# Nanobody mutations at a mixed polar and nonpolar site on an Hpt protein

The site on this Hpt protein from *Pseudodesulfovibrio* posed a problem of mixed chemistry. Its helices placed aliphatic and aromatic side chains among charged and hydroxyl-bearing ones, and strands and loops added further polar groups. A binder had to cover nonpolar surface without leaving those groups cut off from water and unpaired.

Target sequence: MKRFQVMIDADLQPILPRYFEIRWEELRQMEEAAGKGDGEMLRTLGHRLKGTGSSYGFRRLTELGAAIEDAGQAVDIKGAAGLIAEVRQYLEHVDIIFGSQD

Starting nanobody (VHH) sequence: EVQLVESGGGVVQPGGSLRLSCAASGFTIGGHLSYWYRQAAGIERELIAAIDHEAEPIYVDSVKGRFTISRDNSENTMYLQMNSLRAEDTGLYYCATLFGYDGTSSKSYWGQGTLVTVSS

All structures and binding effects were model predictions, and experiments might show otherwise. Residues were numbered sequentially along each chain, not by an antibody scheme. Each design was compared with its parent, the best design up to that point.

## 1. Thr104→Ile

Thr104→Ile, in the binder's CDR3, left the ranking about unchanged and was not kept. It exchanged a hydroxyl for more hydrocarbon, but neither this design nor the start could be placed reliably on the target, so contacts could not be compared.

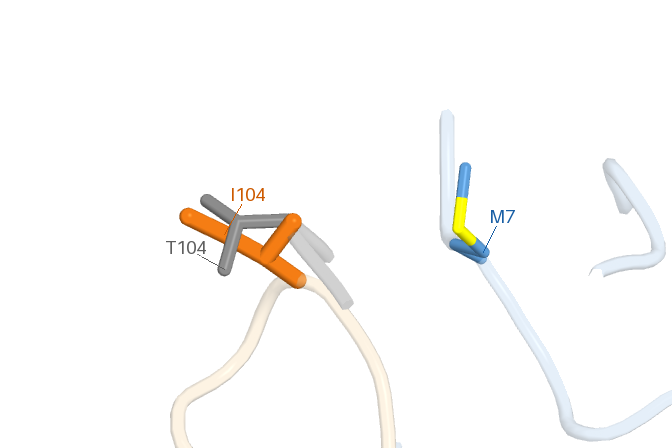
Thr104→Ile is shown with the old side chain in gray, the new one in orange and target Met7 in blue. Only one of the repeated predictions is pictured each time, with dashes for its possible hydrogen bonds; some don't hold up in repeat predictions, and the text doesn't count them.

## 2. Leu33→Asp

The calculation disfavored Leu33→Asp in CDR1, and leucine was retained. The binding geometry remained uncertain, leaving no dependable contacts to explain the result. One possibility was that a carboxylate, which is costly to bury, suited this position less than a nonpolar group.

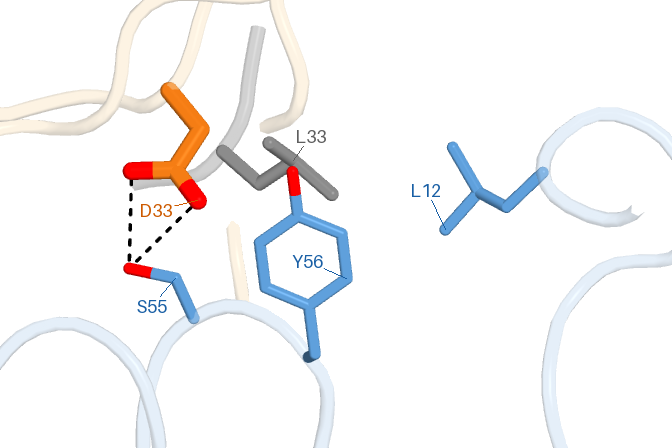
Leu33→Asp is shown with target Leu12, Ser55 and Tyr56.

## 3. Leu33→Tyr/Asp102→Lys

Leu33→Tyr/Asp102→Lys ranked worse than the parent and was dropped. The pair enlarged a CDR1 side chain and reversed a CDR3 charge. With no reliable placement before or after, the loss could not be traced to a contact or to either mutation.

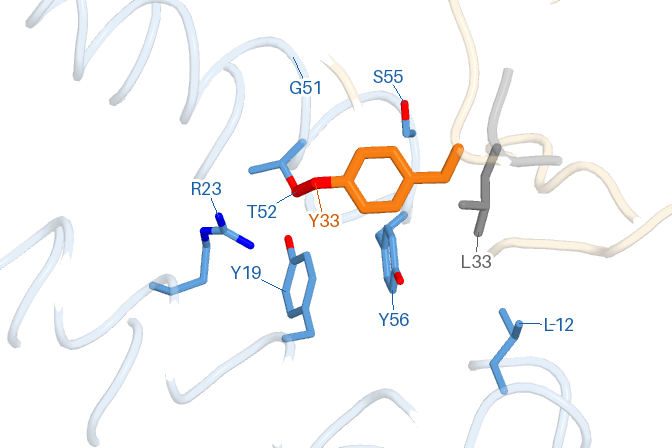
Leu33→Tyr is shown among target residues including Leu12, Tyr19, Ser55 and Tyr56.

## 4. Gly100→Ile

Gly100→Ile in CDR3 gave a large predicted gain and was carried forward. Unlike its parent, this design adopted a well-defined position, with the isoleucine resting against Gly57 in a target loop. A branched hydrocarbon may have covered the backbone that this target glycine left exposed, and replacing the binder's own glycine may also have stiffened CDR3.

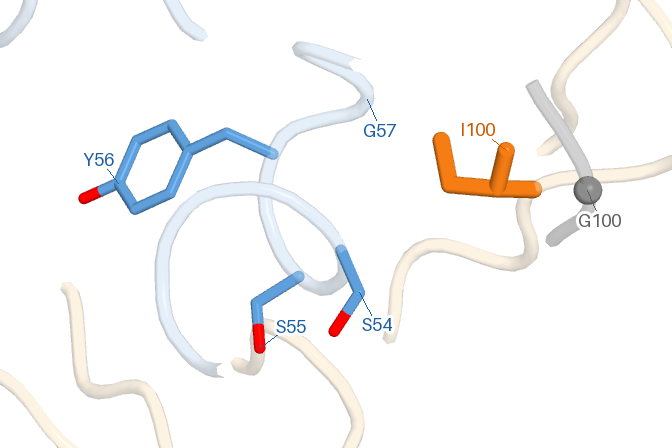
Gly100→Ile is shown with target Ser54, Ser55, Tyr56 and Gly57.

## 5. Ala50→Arg

With Ala50→Arg in CDR2, the nanobody was predicted to bind much more weakly, so alanine stayed. The alanine had only grazed target Ile15 and Tyr56, and the arginine design had no reliable placement. A long, charged side chain probably could not be accommodated against this largely nonpolar patch.

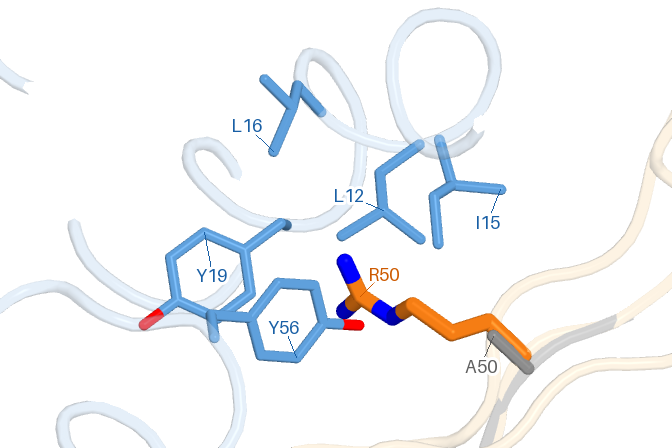
Ala50→Arg is overlaid on the parent's pose, with target Leu12, Ile15, Leu16, Tyr19 and Tyr56.

## 6. Asp52→Asn/Lys107→His

Asp52→Asn/Lys107→His ranked level with the parent and was not adopted. In CDR2, Asp52 had hydrogen-bonded to target Thr52 and lain against Thr52, Ser55 and Tyr56, whereas asparagine only brushed them. In CDR3, histidine lost the lysine's faint contact with target Gln101. New hydrogen bonds, from binder Tyr35 to target Asp11 and from the binder's His53 backbone to target Ser55, may have compensated.

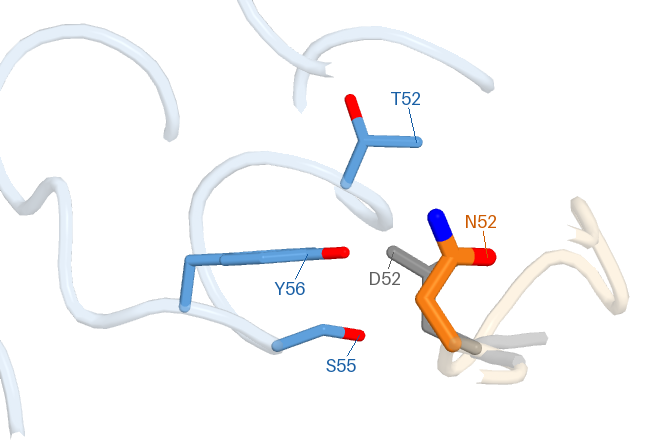
Asp52→Asn is shown with target Thr52, Ser55 and Tyr56.

## 7. His53→Asn/Ser108→Lys

The modelled interface improved greatly with His53→Asn/Ser108→Lys, and both mutations entered the parent. CDR2 position 53 stayed in marginal contact with target Ser55. In CDR3, where serine had scarcely reached target Asp9, lysine formed salt bridges with target Asp9, Asp11 and Asp102 and lay along Gln101. Binder Tyr35 and Ser106 also gained hydrogen bonds to target Asp9 and Gln101, respectively. Charge pairing with the acidic cluster was a plausible cause, although this design did not separate the mutations.

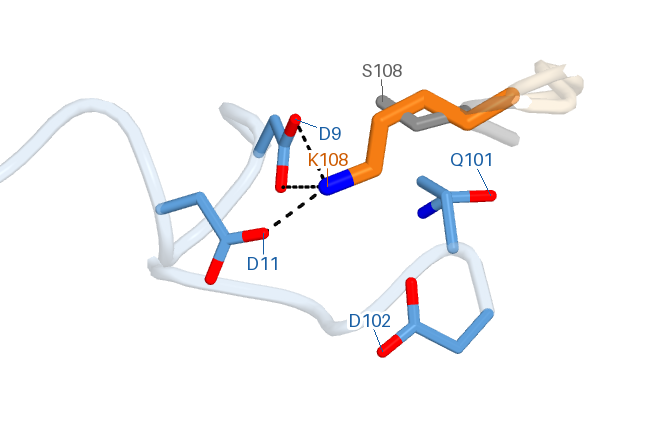
Ser108→Lys is shown with target Asp9, Asp11, Gln101 and Asp102.

## 8. Ser106→Leu

Ser106→Leu in CDR3 was favored by the calculation and kept. The serine's hydrogen bond to target Gln101 gave way to leucine packing against target Asp9. Elsewhere, binder Asn53 gained hydrogen bonds to target Ser55 and the Gly51 backbone, while binder Glu56 lost a salt bridge to target Arg18. The benefit may have come from better surface coverage, the adjustment in CDR2, or both.

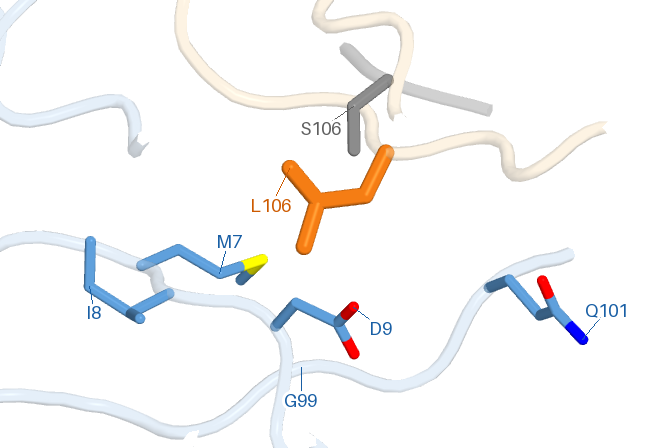
Ser106→Leu is shown with target Met7, Ile8, Asp9, Gly99 and Gln101.

## 9. Tyr35→Phe/Lys108→Gly

Tyr35→Phe/Lys108→Gly produced a large predicted loss and was discarded. Phenylalanine lacked the hydroxyl of CDR1 Tyr35, which had hydrogen-bonded to target Asp9, and glycine could not replace the lysine's salt bridges to target Asp9 and Asp11. The binding geometry became uncertain, perhaps because the acidic cluster lost these partners together.

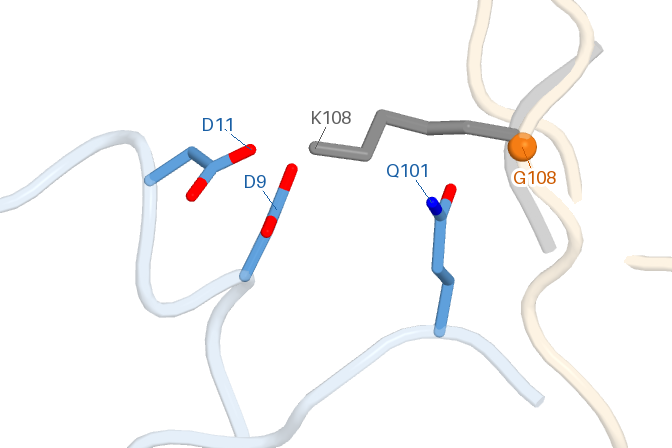
Lys108→Gly is overlaid on the parent's pose, with target Asp9, Asp11 and Gln101.

## 10. Leu33→Tyr/Glu56→Asp

Leu33→Tyr/Glu56→Asp ranked far worse, and the parent stood. Binder Leu33 had nestled against target Leu12, Ser55 and Tyr56. Glu56 of CDR2 had contacted target Ile22 and paired with Arg23, though close to the like-charged Glu26. The new design could not be positioned reliably. Tyrosine may have crowded its site, or the shorter aspartate may have fallen short of the arginine.

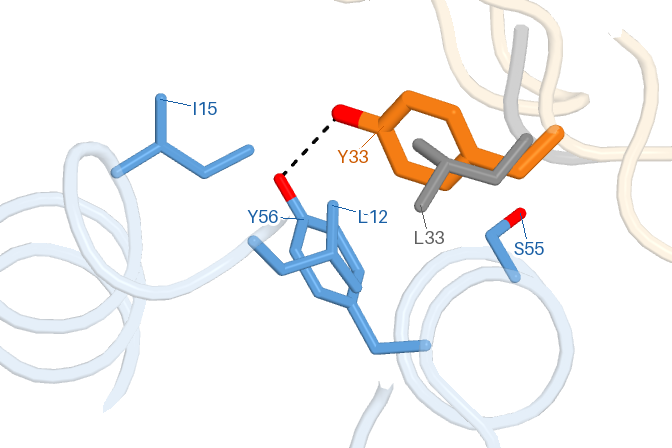
Leu33→Tyr is shown with target Leu12, Ile15, Ser55 and Tyr56.

## 11. Tyr35→Ile

Predicted binding was essentially unchanged by Tyr35→Ile, and tyrosine was retained. Isoleucine gave up the hydrogen bond to target Asp9 and most of the contact with Leu12. Other contacts shifted in both directions, including a restored salt bridge between binder Glu56 and target Arg18. The tyrosine's hydrogen bond therefore appeared dispensable.

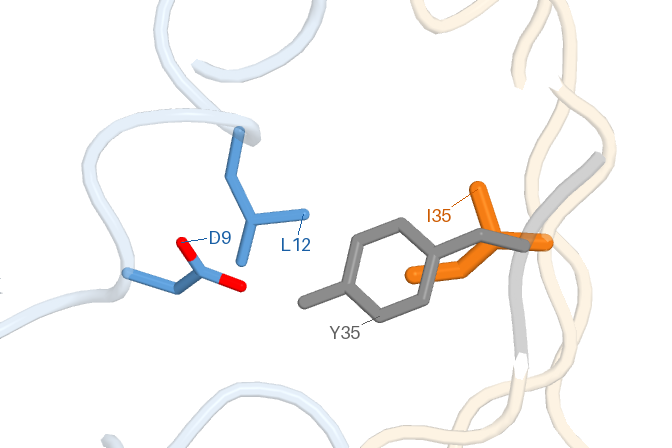
Tyr35→Ile is shown with target Asp9 and Leu12.

## 12. Asp52→Trp/Ile58→Val

The calculation strongly disfavored Asp52→Trp/Ile58→Val, and neither CDR2 mutation was kept. Asp52 had hydrogen-bonded to target Thr52, while Ile58 had sat against target Ile15, Arg18, Tyr19 and Ile22. No dependable binding geometry remained. Tryptophan may have been too bulky, and valine may have underfilled the helical patch, but their effects were not separated.

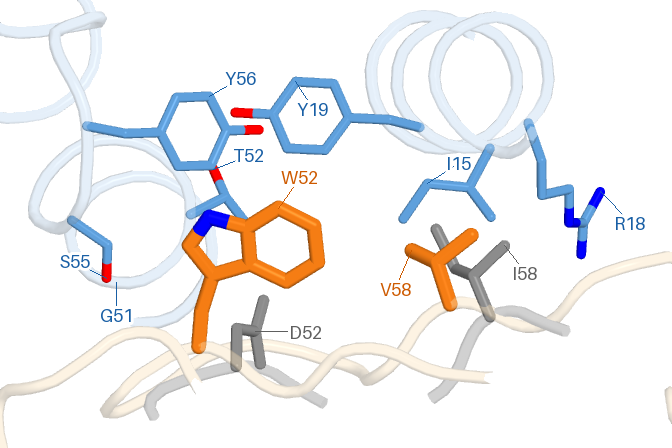
Asp52→Trp/Ile58→Val is shown with target residues including Ile15, Arg18, Tyr19, Thr52 and Tyr56.

## 13. Lys108→Ser

The modelled interface deteriorated sharply on reverting Lys108→Ser, so lysine stayed. Serine hydrogen-bonded to target Asp9 but could not form the salt bridges to Asp9 and Asp11. Binder Tyr35 and Asp52 also lost their hydrogen bonds to the target. This single mutation isolated the importance of Lys108 and suggested that a short, neutral donor could not replace a long, positively charged one.

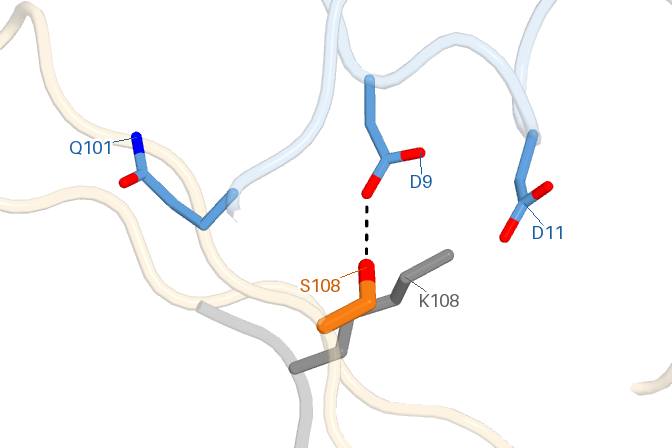
Lys108→Ser is shown with target Asp9, Asp11 and Gln101.

## 14. Asp52→Leu/Glu54→Gln

Asp52→Leu/Glu54→Gln was predicted to bind far more weakly and was set aside. Leucine could not reproduce the aspartate's hydrogen bond to target Thr52, and glutamine removed a CDR2 charge that had lain against target Arg48 and Gly51. The placement became unreliable, and either mutation could have been responsible. Since design 6 had tolerated losing that hydrogen bond, its absence alone seemed an incomplete explanation.

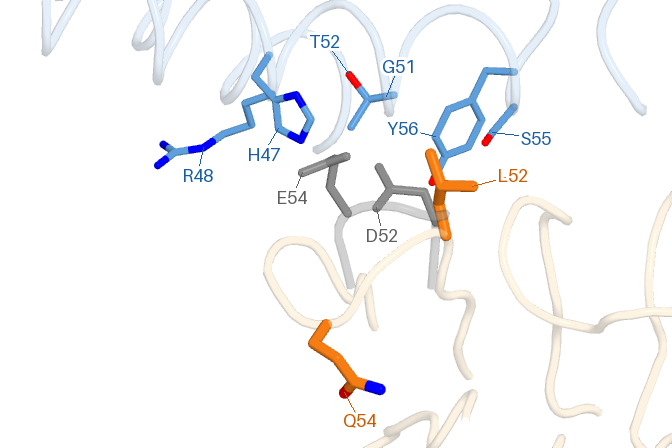
Asp52→Leu/Glu54→Gln is shown with target His47, Arg48, Gly51, Thr52, Ser55 and Tyr56.

## 15. His32→Tyr

With His32→Tyr in CDR1, the design was predicted to bind more tightly and became the parent. Histidine and tyrosine each made only glancing contact with target Ser55, so the contacts did not explain the gain.

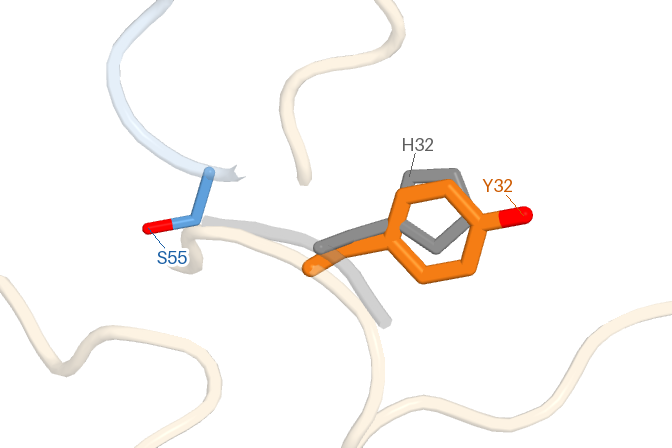
His32→Tyr is shown with target Ser55.

## 16. Tyr32→Thr

A large predicted loss followed Tyr32→Thr, and tyrosine was retained. Threonine also just skimmed target Ser55, while binder Lys108 lost its packing against target Asp9. These small differences hardly accounted for the outcome. A ring at position 32 may instead have supported the binder's own loop conformation.

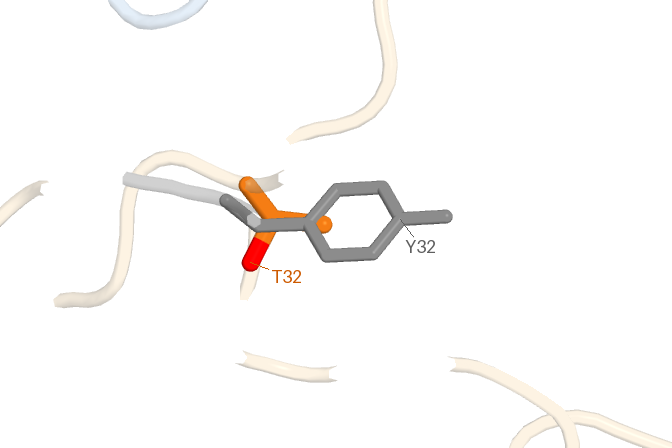
Tyr32→Thr is shown with no target residue near enough to be drawn.

## The best design and what the predictions favored

Design 15 was the best overall. It carried His32→Tyr/His53→Asn/Gly100→Ile/Ser106→Leu/Ser108→Lys, ranked far better than the start and had a confidently modelled interface.

Final sequence: EVQLVESGGGVVQPGGSLRLSCAASGFTIGGYLSYWYRQAAGIERELIAAIDNEAEPIYVDSVKGRFTISRDNSENTMYLQMNSLRAEDTGLYYCATLFIYDGTSLKKYWGQGTLVTVSS

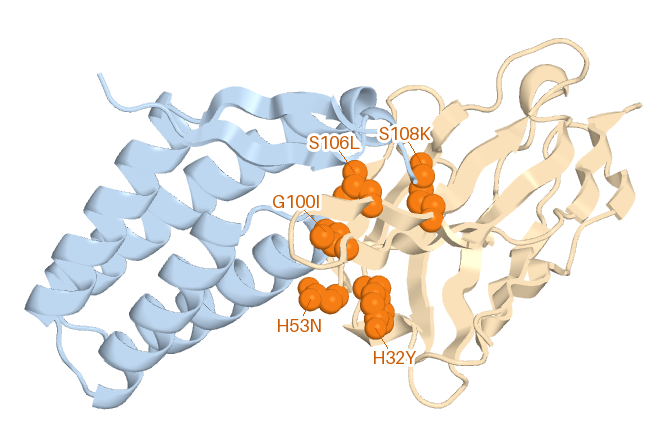
The final complex is shown with the target in pale blue, the binder in pale orange and the side chains that differ from the start as orange spheres.

The predictions favored a binder that met target Asp9 and Asp11 with a long, positive side chain at position 108, accompanied by leucine at 106. They also favored isoleucine over glycine at binder position 100, against target Gly57, and tyrosine at 32 despite its minimal contact. Binder Tyr35 and framework Tyr37 hydrogen-bonded to the acidic cluster, although position 35 tolerated isoleucine.

Across the target's helices, the preferred design used aliphatic Leu33, Leu47 and Ile58 to cover the surface around target Leu12, Ile15, Tyr19 and Tyr56. Its polar CDR2 residues Asp52, Asn53, Glu54 and Glu56 met target Thr52, Gly51, Arg48 and Arg23, respectively, though none was mutated alone.

The calculations argued against aspartate at binder position 33, arginine at 50, threonine at 32 and short, neutral residues at 108. Tyrosine at 33 and large nonpolar side chains at 52 also appeared best avoided, with less certainty because they were tested only alongside other mutations.